# A helical minibinder against dTTP/UTP pyrophosphatase

The binder covers a surface where charged and hydrophobic side chains lie close together, on short stretches of helix and the neighboring loops. That surface belongs to a dTTP/UTP pyrophosphatase from an Anaerolineae bacterium. All structures here are computer models, and every binding outcome is a prediction drawn from them rather than a measurement.

Target sequence: MGVPVSSPRKCPAKIVLASKSPRRRDFFRLLGLEFVADSSDADEDIGADLSPAEAVRSLSARKARAVAARHPGALVVGADTIVVLDGEILGKPTDRDEAVAMLRRLRGRAHDVLSSVTLIAPDGAEITECAESRVVMRDYGDAEIQAYVGSGDPMDKAGAYAIQNHAFHPVARIEGCYANVMGLPLCHLARAFWRAGAPLDADVPALCRAATAYPCEVYPRYWPGRGPTR

Starting binder, 75 residues: MSILIKFYILMIKMVDIVKSITGDEEVVDNLREKKDEVYERLKKYKTEKEYKEVVKDFLSFVLLFLKIIIEKLKR

Co-folded model of the target and the binder:
């Protein structure tokens, strides 16, 4: 027999977002999700010899697992995003000089942004989705760099930049998912929910395009389609 | 797209503007918290009285945003 008790006794699984990121919380609300946020102090050290793709998957999984231990029966979502230039992961700058150096290294060049989303379903199954975007930076000047670094905005950002910064607008173009560059690939997230048996009843590409003001044409590569209306 | 979601997107963009021009995380966090409170109340209201209170909250958010922008421009 299929699902003998599907509606009346099943509450939707409690969703826990294992992230401190305000942007990821905004995106969850945008998607109409009811959730709580609960992050962990899980060790963020990357093991030696992991590729950037392996590293981001490992980090998102560790974040999700640490929080899942505190929330039995919940659907837990962990996420991590890294900036990769010439095979090197660029973290958050430790000081202004490092922020300037990172922005000069990225200037006028392509780099990659990788995100991983790990869902731990209520039954304990782990589901991972990974997104990769290619980002080409503007040929911004040194004066623009100094003004942007002086604002303080780059100091809490991987690669020392925020794509959504209106004053600096550092990115010339992207290939792939725009929301991934903002820290949460929404179509990949929707696919992870689909794989977990909890497809989202939301027009994710439309919501993403409205929220980002980016005219995404690549979403059909990633988005599984709208879940059933309840 | 629902009107609730349109207002939420607008508030997200206003917070992003404040972050871009101020770089002050305490100011940004305060505005972000008000945004989230307005969203949750607008999503949950059941009575006309509750709706009027949510509208007042939204207008307070807009006024706070404008106050922050004006103060930044004065400096």
């Amino acid at each position: 027999m299929g699902v003998p008790v599907s509606s009346p006794r099943k509450c939707p699984a409690k969703i826990v977002l294992a992230s401190k990121s305000p942007r990821r919380r905004d995106f969850f609300r945008l998607l109409g999700l009811e959730f709580v946020a609960d992050s962990s102090d899980a060790d963020e050290d990357i093991g030696a010899d992991l590729s950037p793709a392996e590293a981001v998957r490992s980090l998102s999984a560790r974040k999700a697992r640490a929080v899942a231990a505190r929330h039995p029966g919940a659907l837990v979502v962990g996420a991590d995003t890294i900036v990769v230039l010439d095979g090197e992961i660029l973290g958050k700058p430790t000081d202004r000089d490092e922020a300037v150096a990172m922005l000069r290294r990225l200037r006028g060049r392509a780099h990659d942004v990788l995100s991983s989303v790990t869902l731990i379903a209520p039954d304990g199954a782990e589901i991972t989705e990974c997104a990769e975007s290619r980002v080409v930076m503007r040929d911004y000047g040194d004066a623009e760099i100094q003004a942007y670094v002086g604002s303080g905005d780059p100091m809490d950002k991987a690669g020392a930049y925020a794509i959504q910064n209106h004053a600096f607008h550092p990115v010339a173009r992207i290939e792939g998912c725009y929301a991934n560059v903002m820290g949460l690939p929404l179509c990949h997230l929707a696919r992870a929910f689909w794989r977990a048996g909890a497809p989202l009843d939301a027009d994710v590409p439309a919501l993403c395009r409205a929220a980002t003001a980016y005219p995404c044409e690549v979403y059909p590569r990633y988005w599984p389609g709208r879940g059933p209306t309840r | 797209m629902s009107i609730l979601i349109k207002f939420y997107i607008l508030m997200i963009k206003m917070v992003d503007i404040v972050k871009s021009i101020t770089g002050d995380e305490e100011v940004v966090d305060n505005l972000r918290e008000k945004k989230d409170e307005v969203y949750e109340r607008l999503k949950k209201y059941k009575t006309e009285k509750e709706y009027k209170e949510v509208v007042k909250d939204f207008l307070s958010f807009v006024l706070l945003f404008l106050k922050i922008i004006i103060e930044k421009l004065k400096r």

The binder's first helix lies across the target's Arg23, Asp26 and Leu30, reaching Ala210 and Ala211 at one end and Asp153 and His166 at the other. Its second helix passes the target's Pro22, Asp26, Arg29 and Glu34. Every substitution is in the binder, and each mutant is built on and compared with the current lead, initially the starting design.

## Ser20→Asn + Arg32→Tyr + Lys43→Tyr

This mutant is predicted to weaken binding greatly. Asn20 hydrogen-bonds to the target's Asn165 but gives up serine's hold on His166. Tyr32 adds hydrogen bonds to the target's Pro22, Asp26 and Arg29, while Tyr43 trades a salt bridge with Glu34 for packing and a backbone hydrogen bond to Gly32. The new bonds apparently fail to repay what is lost.

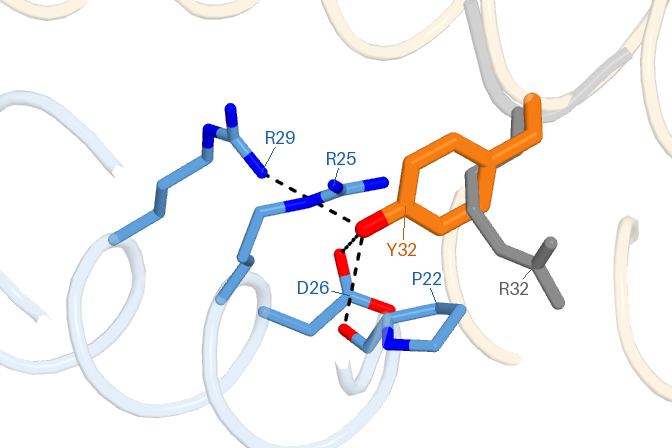
Arg32→Tyr beside the target's Pro22, Asp26 and Arg29, with the old side chain gray, the new one orange and target residues blue. In every panel, a dashed line is a polar contact in that particular model; a bond that most other predictions lack is treated as absent in the text.

## Lys35→Tyr + Asp36→Tyr

Computed binding goes down with these tyrosines. The original helix 2 pair complements the target's charges, with Lys35 bridging to Asp26 and Asp36 to Arg29. Tyr35 finds no lasting partner, and Tyr36 merely rests against that arginine. Replacement salt bridges form from the binder's Arg32 and Glu33, but seem insufficient.

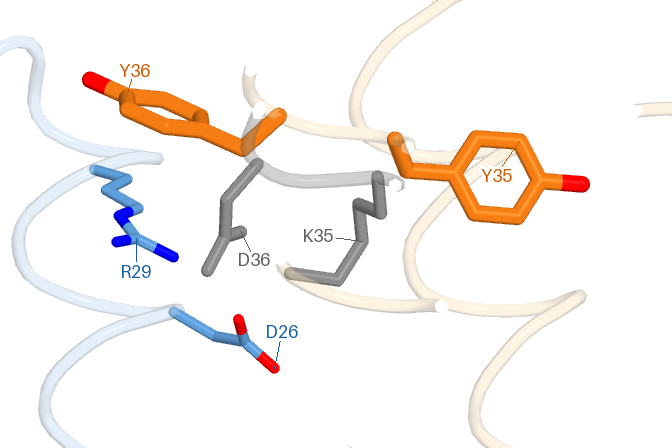
Lys35→Tyr and Asp36→Tyr with the target's Asp26 and Arg29.

## Tyr8→His + Ile12→Arg

The pair is expected to reduce affinity sharply, and the mutant cannot be placed reliably on the target. In the current lead, Tyr8 hydrogen-bonds to the target's Asp26 and lies against Arg29 and Leu30, while Ile12 also presses on Asp26. A shorter ring and a long, charged neighbor may both fit poorly in this close-packed center.

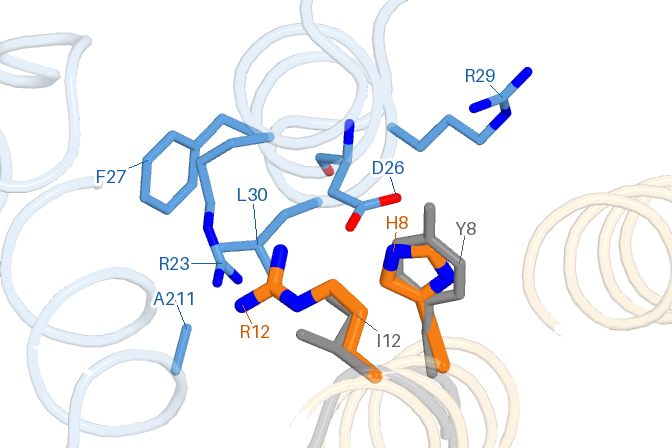
Tyr8→His and Ile12→Arg, overlaid on the current lead's pose near the target's Asp26, Arg29 and Leu30.

## Arg32→Lys + Lys43→His

These substitutions are predicted to destabilize the complex severely. Lys32 only grazes the target's Pro22, where arginine packed. His43 still hydrogen-bonds to the target's Glu34, but histidine is mostly neutral and the salt bridge disappears. The binder's Ile5 and Tyr8 also lose some packing, suggesting that the disturbance spreads to helix 1.

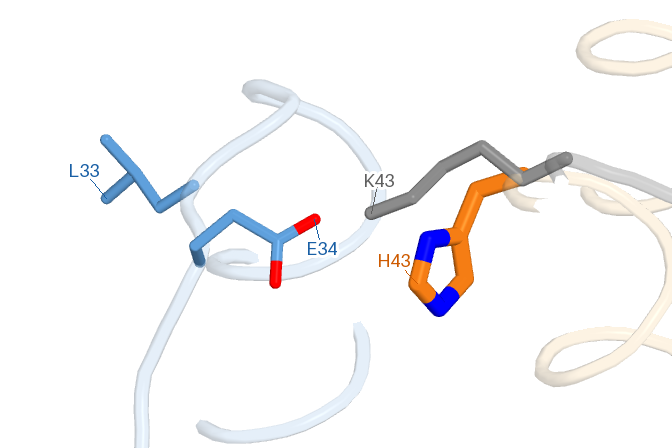
Lys43→His next to the target's Leu33 and Glu34.

## Lys19→Gln + Leu42→Trp

This mutant is expected to enhance affinity, and it becomes the current lead. On helix 1, Lys19 formed a salt bridge with the target's Asp153 but also sat near the positive Lys157. Neutral Gln19 hydrogen-bonds to Asp153 without that repulsion. Position 42 has no persistent target contact as either residue, though tryptophan could help by bracing the binder's fold. Both substitutions are carried forward.

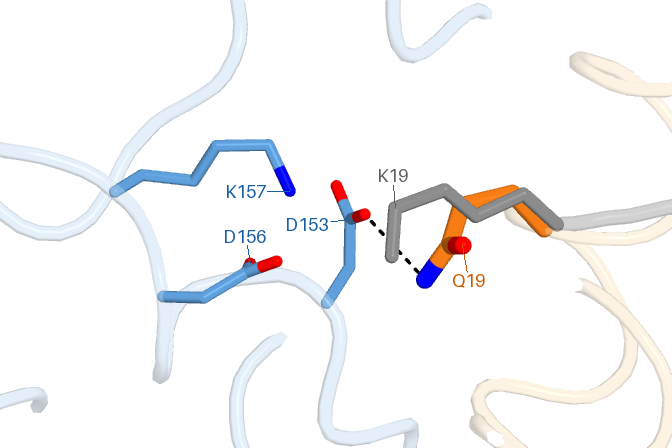
Lys19→Gln among the target's Asp153, Asp156 and Lys157.

## Tyr8→Trp + Ser20→Gln + Asp36→Gln

Computed binding falls steeply, and no dependable bound arrangement emerges. Tryptophan lacks the hydroxyl that Tyr8 offers the target's Asp26, and Gln36 lacks the charge that pairs with Arg29. Gln20 also adds bulk near the target's His166 loop. Any of these could contribute.

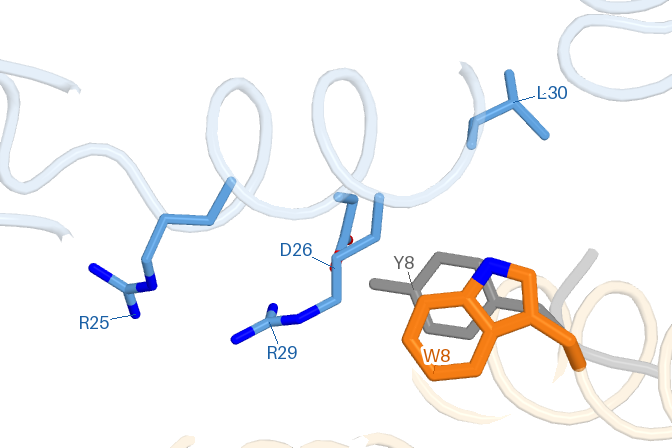
Tyr8→Trp, superimposed on the current lead's pose beside the target's Asp26, Arg29 and Leu30.

## Tyr8→Asp + Arg32→Ile

A large drop in affinity is expected for this pair. Ile32 preserves packing on the target's Pro22, but Asp8 scarcely reaches Asp26 and Arg29. The binder's Tyr39 also loses its hydrogen bond to the target's backbone. Removing the ring at position 8 is the likelier cause, since it sacrifices packing and puts a negative charge near the target's Asp26.

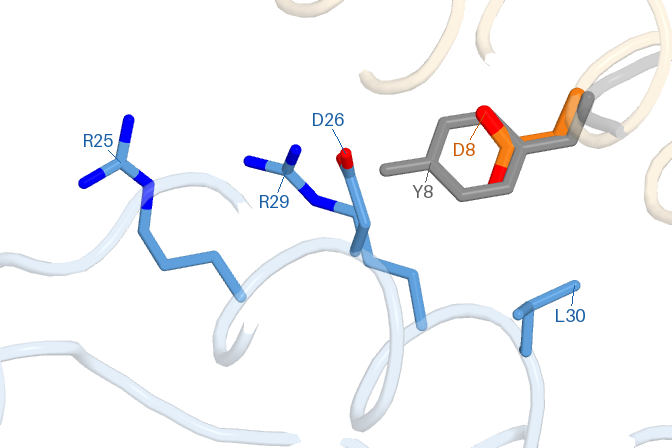
Tyr8→Asp with the target's Arg25, Asp26, Arg29 and Leu30.

## Ile5→Gln + Lys13→Phe + Lys43→Arg

Together these are predicted to strengthen binding, and all three pass into the current lead. Gln5 replaces packing on the target's Leu30 with a hydrogen bond to its backbone. Phe13 settles against the target's Ala211, a nonpolar spot that lysine only brushed, and Arg43 keeps the salt bridge to Glu34. The binder's Tyr8 also gains a hydrogen bond to the target's Arg29. The benefit cannot be assigned to any one substitution.

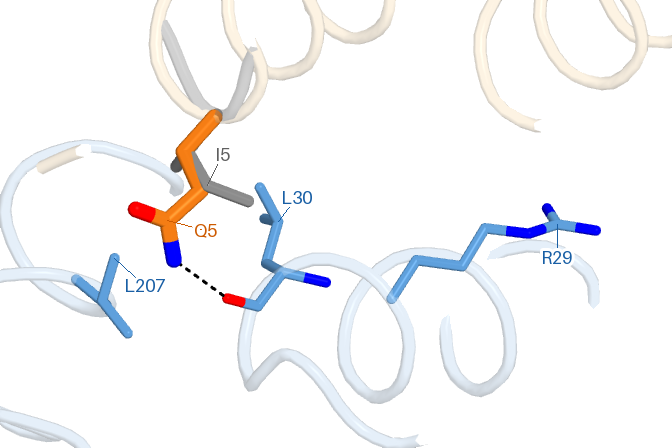
Ile5→Gln near the target's Arg29, Leu30 and Leu207.

## Lys6→Ile + Lys49→Glu + Arg75→Gln

Computed binding stays about level, so the current lead stands. These positions, in helix 1, helix 3 and the tail, make no sustained target contact before or after. The binder's Glu40 loses its salt bridge to the target's Arg29, which suggests that this pairing is dispensable.

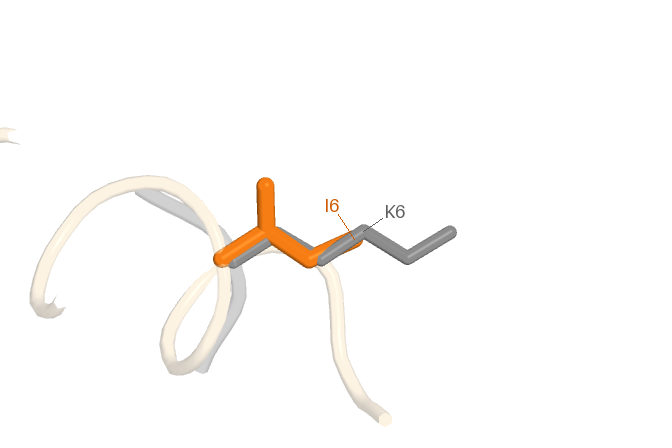
Lys6→Ile, with no target residue near enough to draw.

## Asp16→Leu + Ile17→Leu

The double leucine mutant is predicted to destabilize the complex. Leu16 packs on the target's Gln164 but cannot replace aspartate's salt bridge to Arg23. Leu17 loses isoleucine's faint contact with the target's His166, and the binder's Ser20 shifts its hydrogen bond from His166 to Ala167. Leaving the target's Arg23 without this partner is a plausible cost.

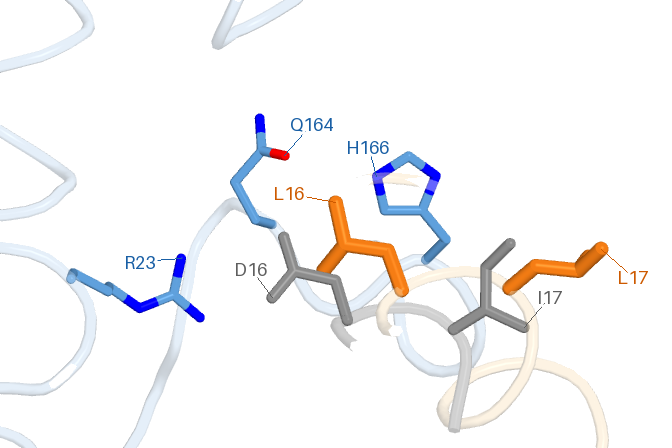
Asp16→Leu and Ile17→Leu with the target's Arg23, Gln164 and His166.

## Lys6→Ile + Val38→Phe + Val54→Ile

Little change in affinity is expected, and the mutant is not kept. None of these side chains, one on each helix, engages the target steadily. The binder's Phe13 and Ile17 gain packing while its Asp36 and Tyr39 loosen on the target's Arg29, shifts that may offset each other.

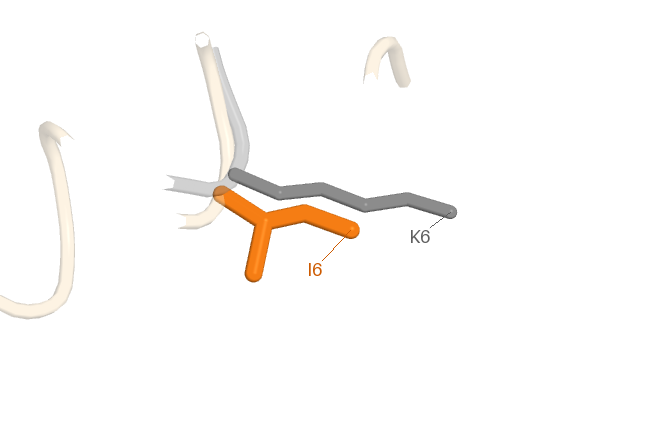
Lys6→Ile, with no target residue in drawing range.

## Val27→Lys + Glu48→Lys

These lysines are predicted to leave binding essentially unchanged, and neither is adopted. Neither the old nor the new residues, on helices 2 and 3, hold a contact with the target. Added positive charge seems to matter little at these sites.

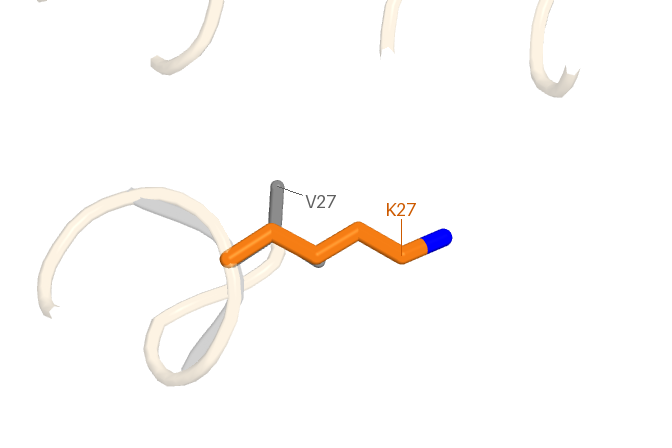
Val27→Lys, with no target residue close enough to show.

## Asn30→Leu + Arg32→Glu

The complex is predicted to be about as stable as before, so the current lead remains. Binder position 30 stays out of contact. Glu32 gives up packing on the target's Pro22 and approaches the like-charged Asp26, while the binder's Asp36 gains a salt bridge to the target's Arg25. Arg32 thus appears replaceable, which cautions against blaming its loss alone in other mutants.

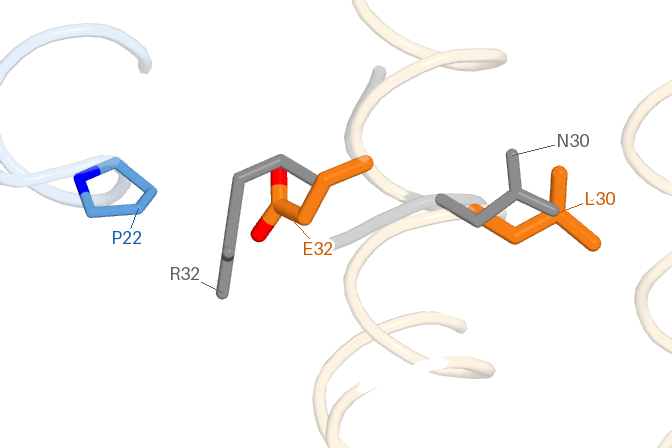
Arg32→Glu and Asn30→Leu with the target's Pro22.

## Ile12→Pro + Ser20→Ile

Binding is predicted to weaken drastically, with no trustworthy placement of the binder. Ile12 had packed on the target's Asp26 and Leu30, and proline, lacking a backbone NH, probably distorts helix 1 there. Ile20 puts a bulky, nonpolar side chain where serine hydrogen-bonded to the backbone of the target's His166.

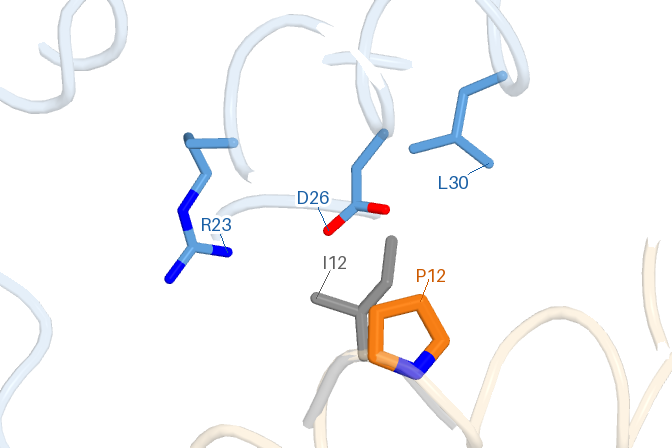
Ile12→Pro, laid onto the current lead's pose near the target's Arg23, Asp26 and Leu30.

## Ile17→Ala + Arg32→His + Lys35→Arg

Computed binding drops markedly here. The direct contacts do little to explain it: His32 still packs on the target's Pro22, Arg35 still pairs with Asp26, and Ala17 forfeits only a marginal contact with His166. The binder's Tyr8 and Ile12 both lose packing on the target's Leu30, however, so helix 1 may be seated less well.

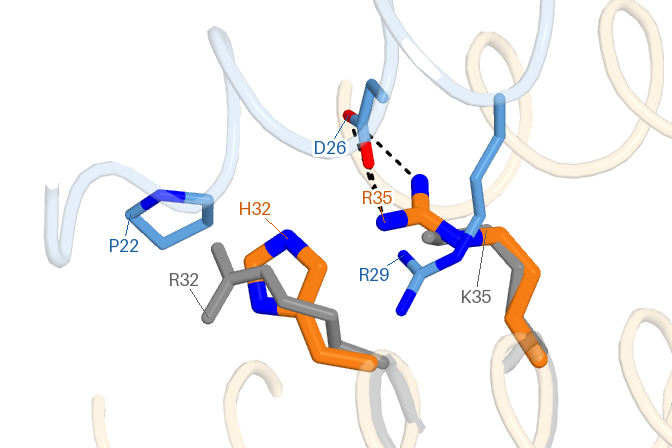
Lys35→Arg and Arg32→His beside the target's Pro22, Asp26 and Arg29.

## Gln5→His + Ile9→Val + Asp16→Ser

This combination is expected to reduce affinity substantially. His5 keeps the backbone hydrogen bond to the target's Leu30 and adds packing. The shorter Val9, however, retains the target's Ala211 while losing Leu30 and Ala210, and Ser16 abandons the salt bridge to Arg23. Helix 1 probably suffers from losing both hydrophobic and ionic support.

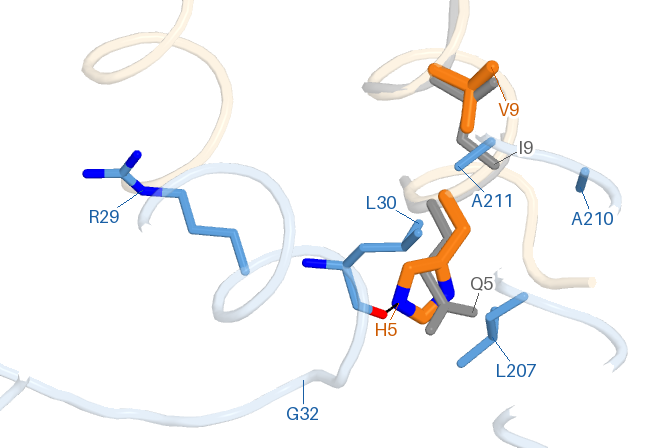
Ile9→Val and Gln5→His with the target's Leu30, Leu207, Ala210 and Ala211.

## Ile9→Phe + Gly23→Ala + Arg32→Met

The mutant is predicted to destabilize the complex strongly. Phe9 contacts the target's Ala210 and Ala211 but no longer Leu30, so a flat ring may fit this spot less well than branched isoleucine. Met32 keeps packing on the target's Pro22. Ala23 gains packing on the target's Ser151, though replacing a glycine could strain the binder's loop.

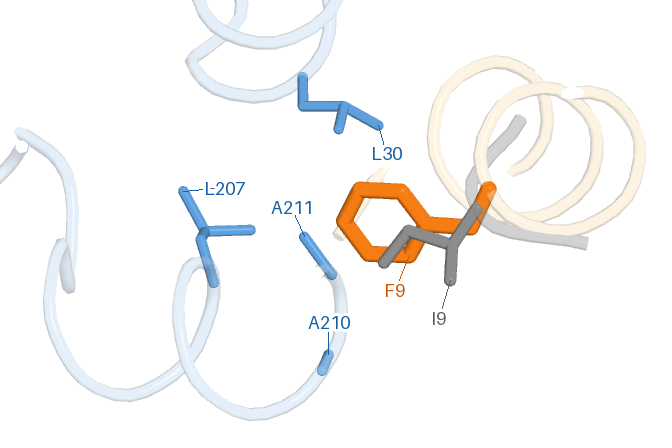
Ile9→Phe among the target's Leu30, Leu207, Ala210 and Ala211.

## The final design

The best design carries Ile5→Gln + Lys13→Phe + Lys19→Gln + Leu42→Trp + Lys43→Arg. It is predicted to bind far more strongly than the starting binder, through a confidently modeled interface.

Final sequence: MSILQKFYILMIFMVDIVQSITGDEEVVDNLREKKDEVYERWRKYKTEKEYKEVVKDFLSFVLLFLKIIIEKLKR

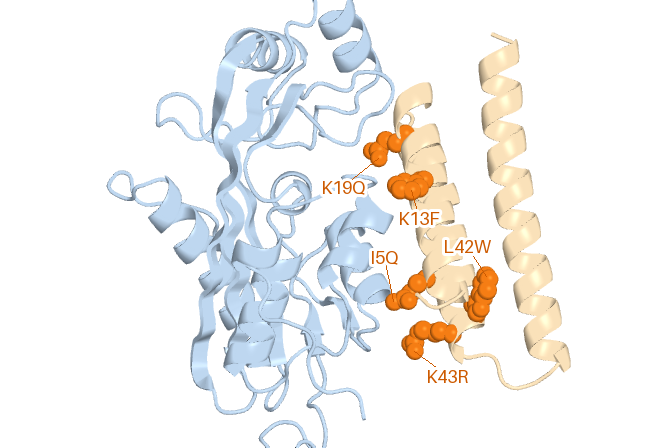
The whole final complex, with the target pale blue, the binder pale orange and side chains that differ from the start as orange spheres.

## What this target wants from a binder

Because the substitutions come in groups, preferences at single positions are inferences. The predictions favor a close-fitting center on helix 1: tyrosine at binder position 8 to pack and hydrogen-bond against the target's Asp26 and Arg29, and isoleucines at 9 and 12 to cover its Leu30. The improved design flanks these with Gln5, bonded to the target's backbone, and Phe13, resting on the target's Ala211.

Around that center, the predictions favor matched charges: an acid at binder position 16 for the target's Arg23, lysine at 35 for Asp26, an acid at 36 for Arg29, and lysine or arginine at 43 for Glu34. Neutral glutamine suits position 19, where the target presents both charges, and small, polar serine suits position 20 beside its His166.

The changes to avoid are those that accompany weaker computed binding: replacing Tyr8, resizing Ile9, putting proline or arginine at 12, enlarging Ser20, and removing the charges at 16, 35, 36 or 43. Changes away from the interface mostly leave predicted binding as it is.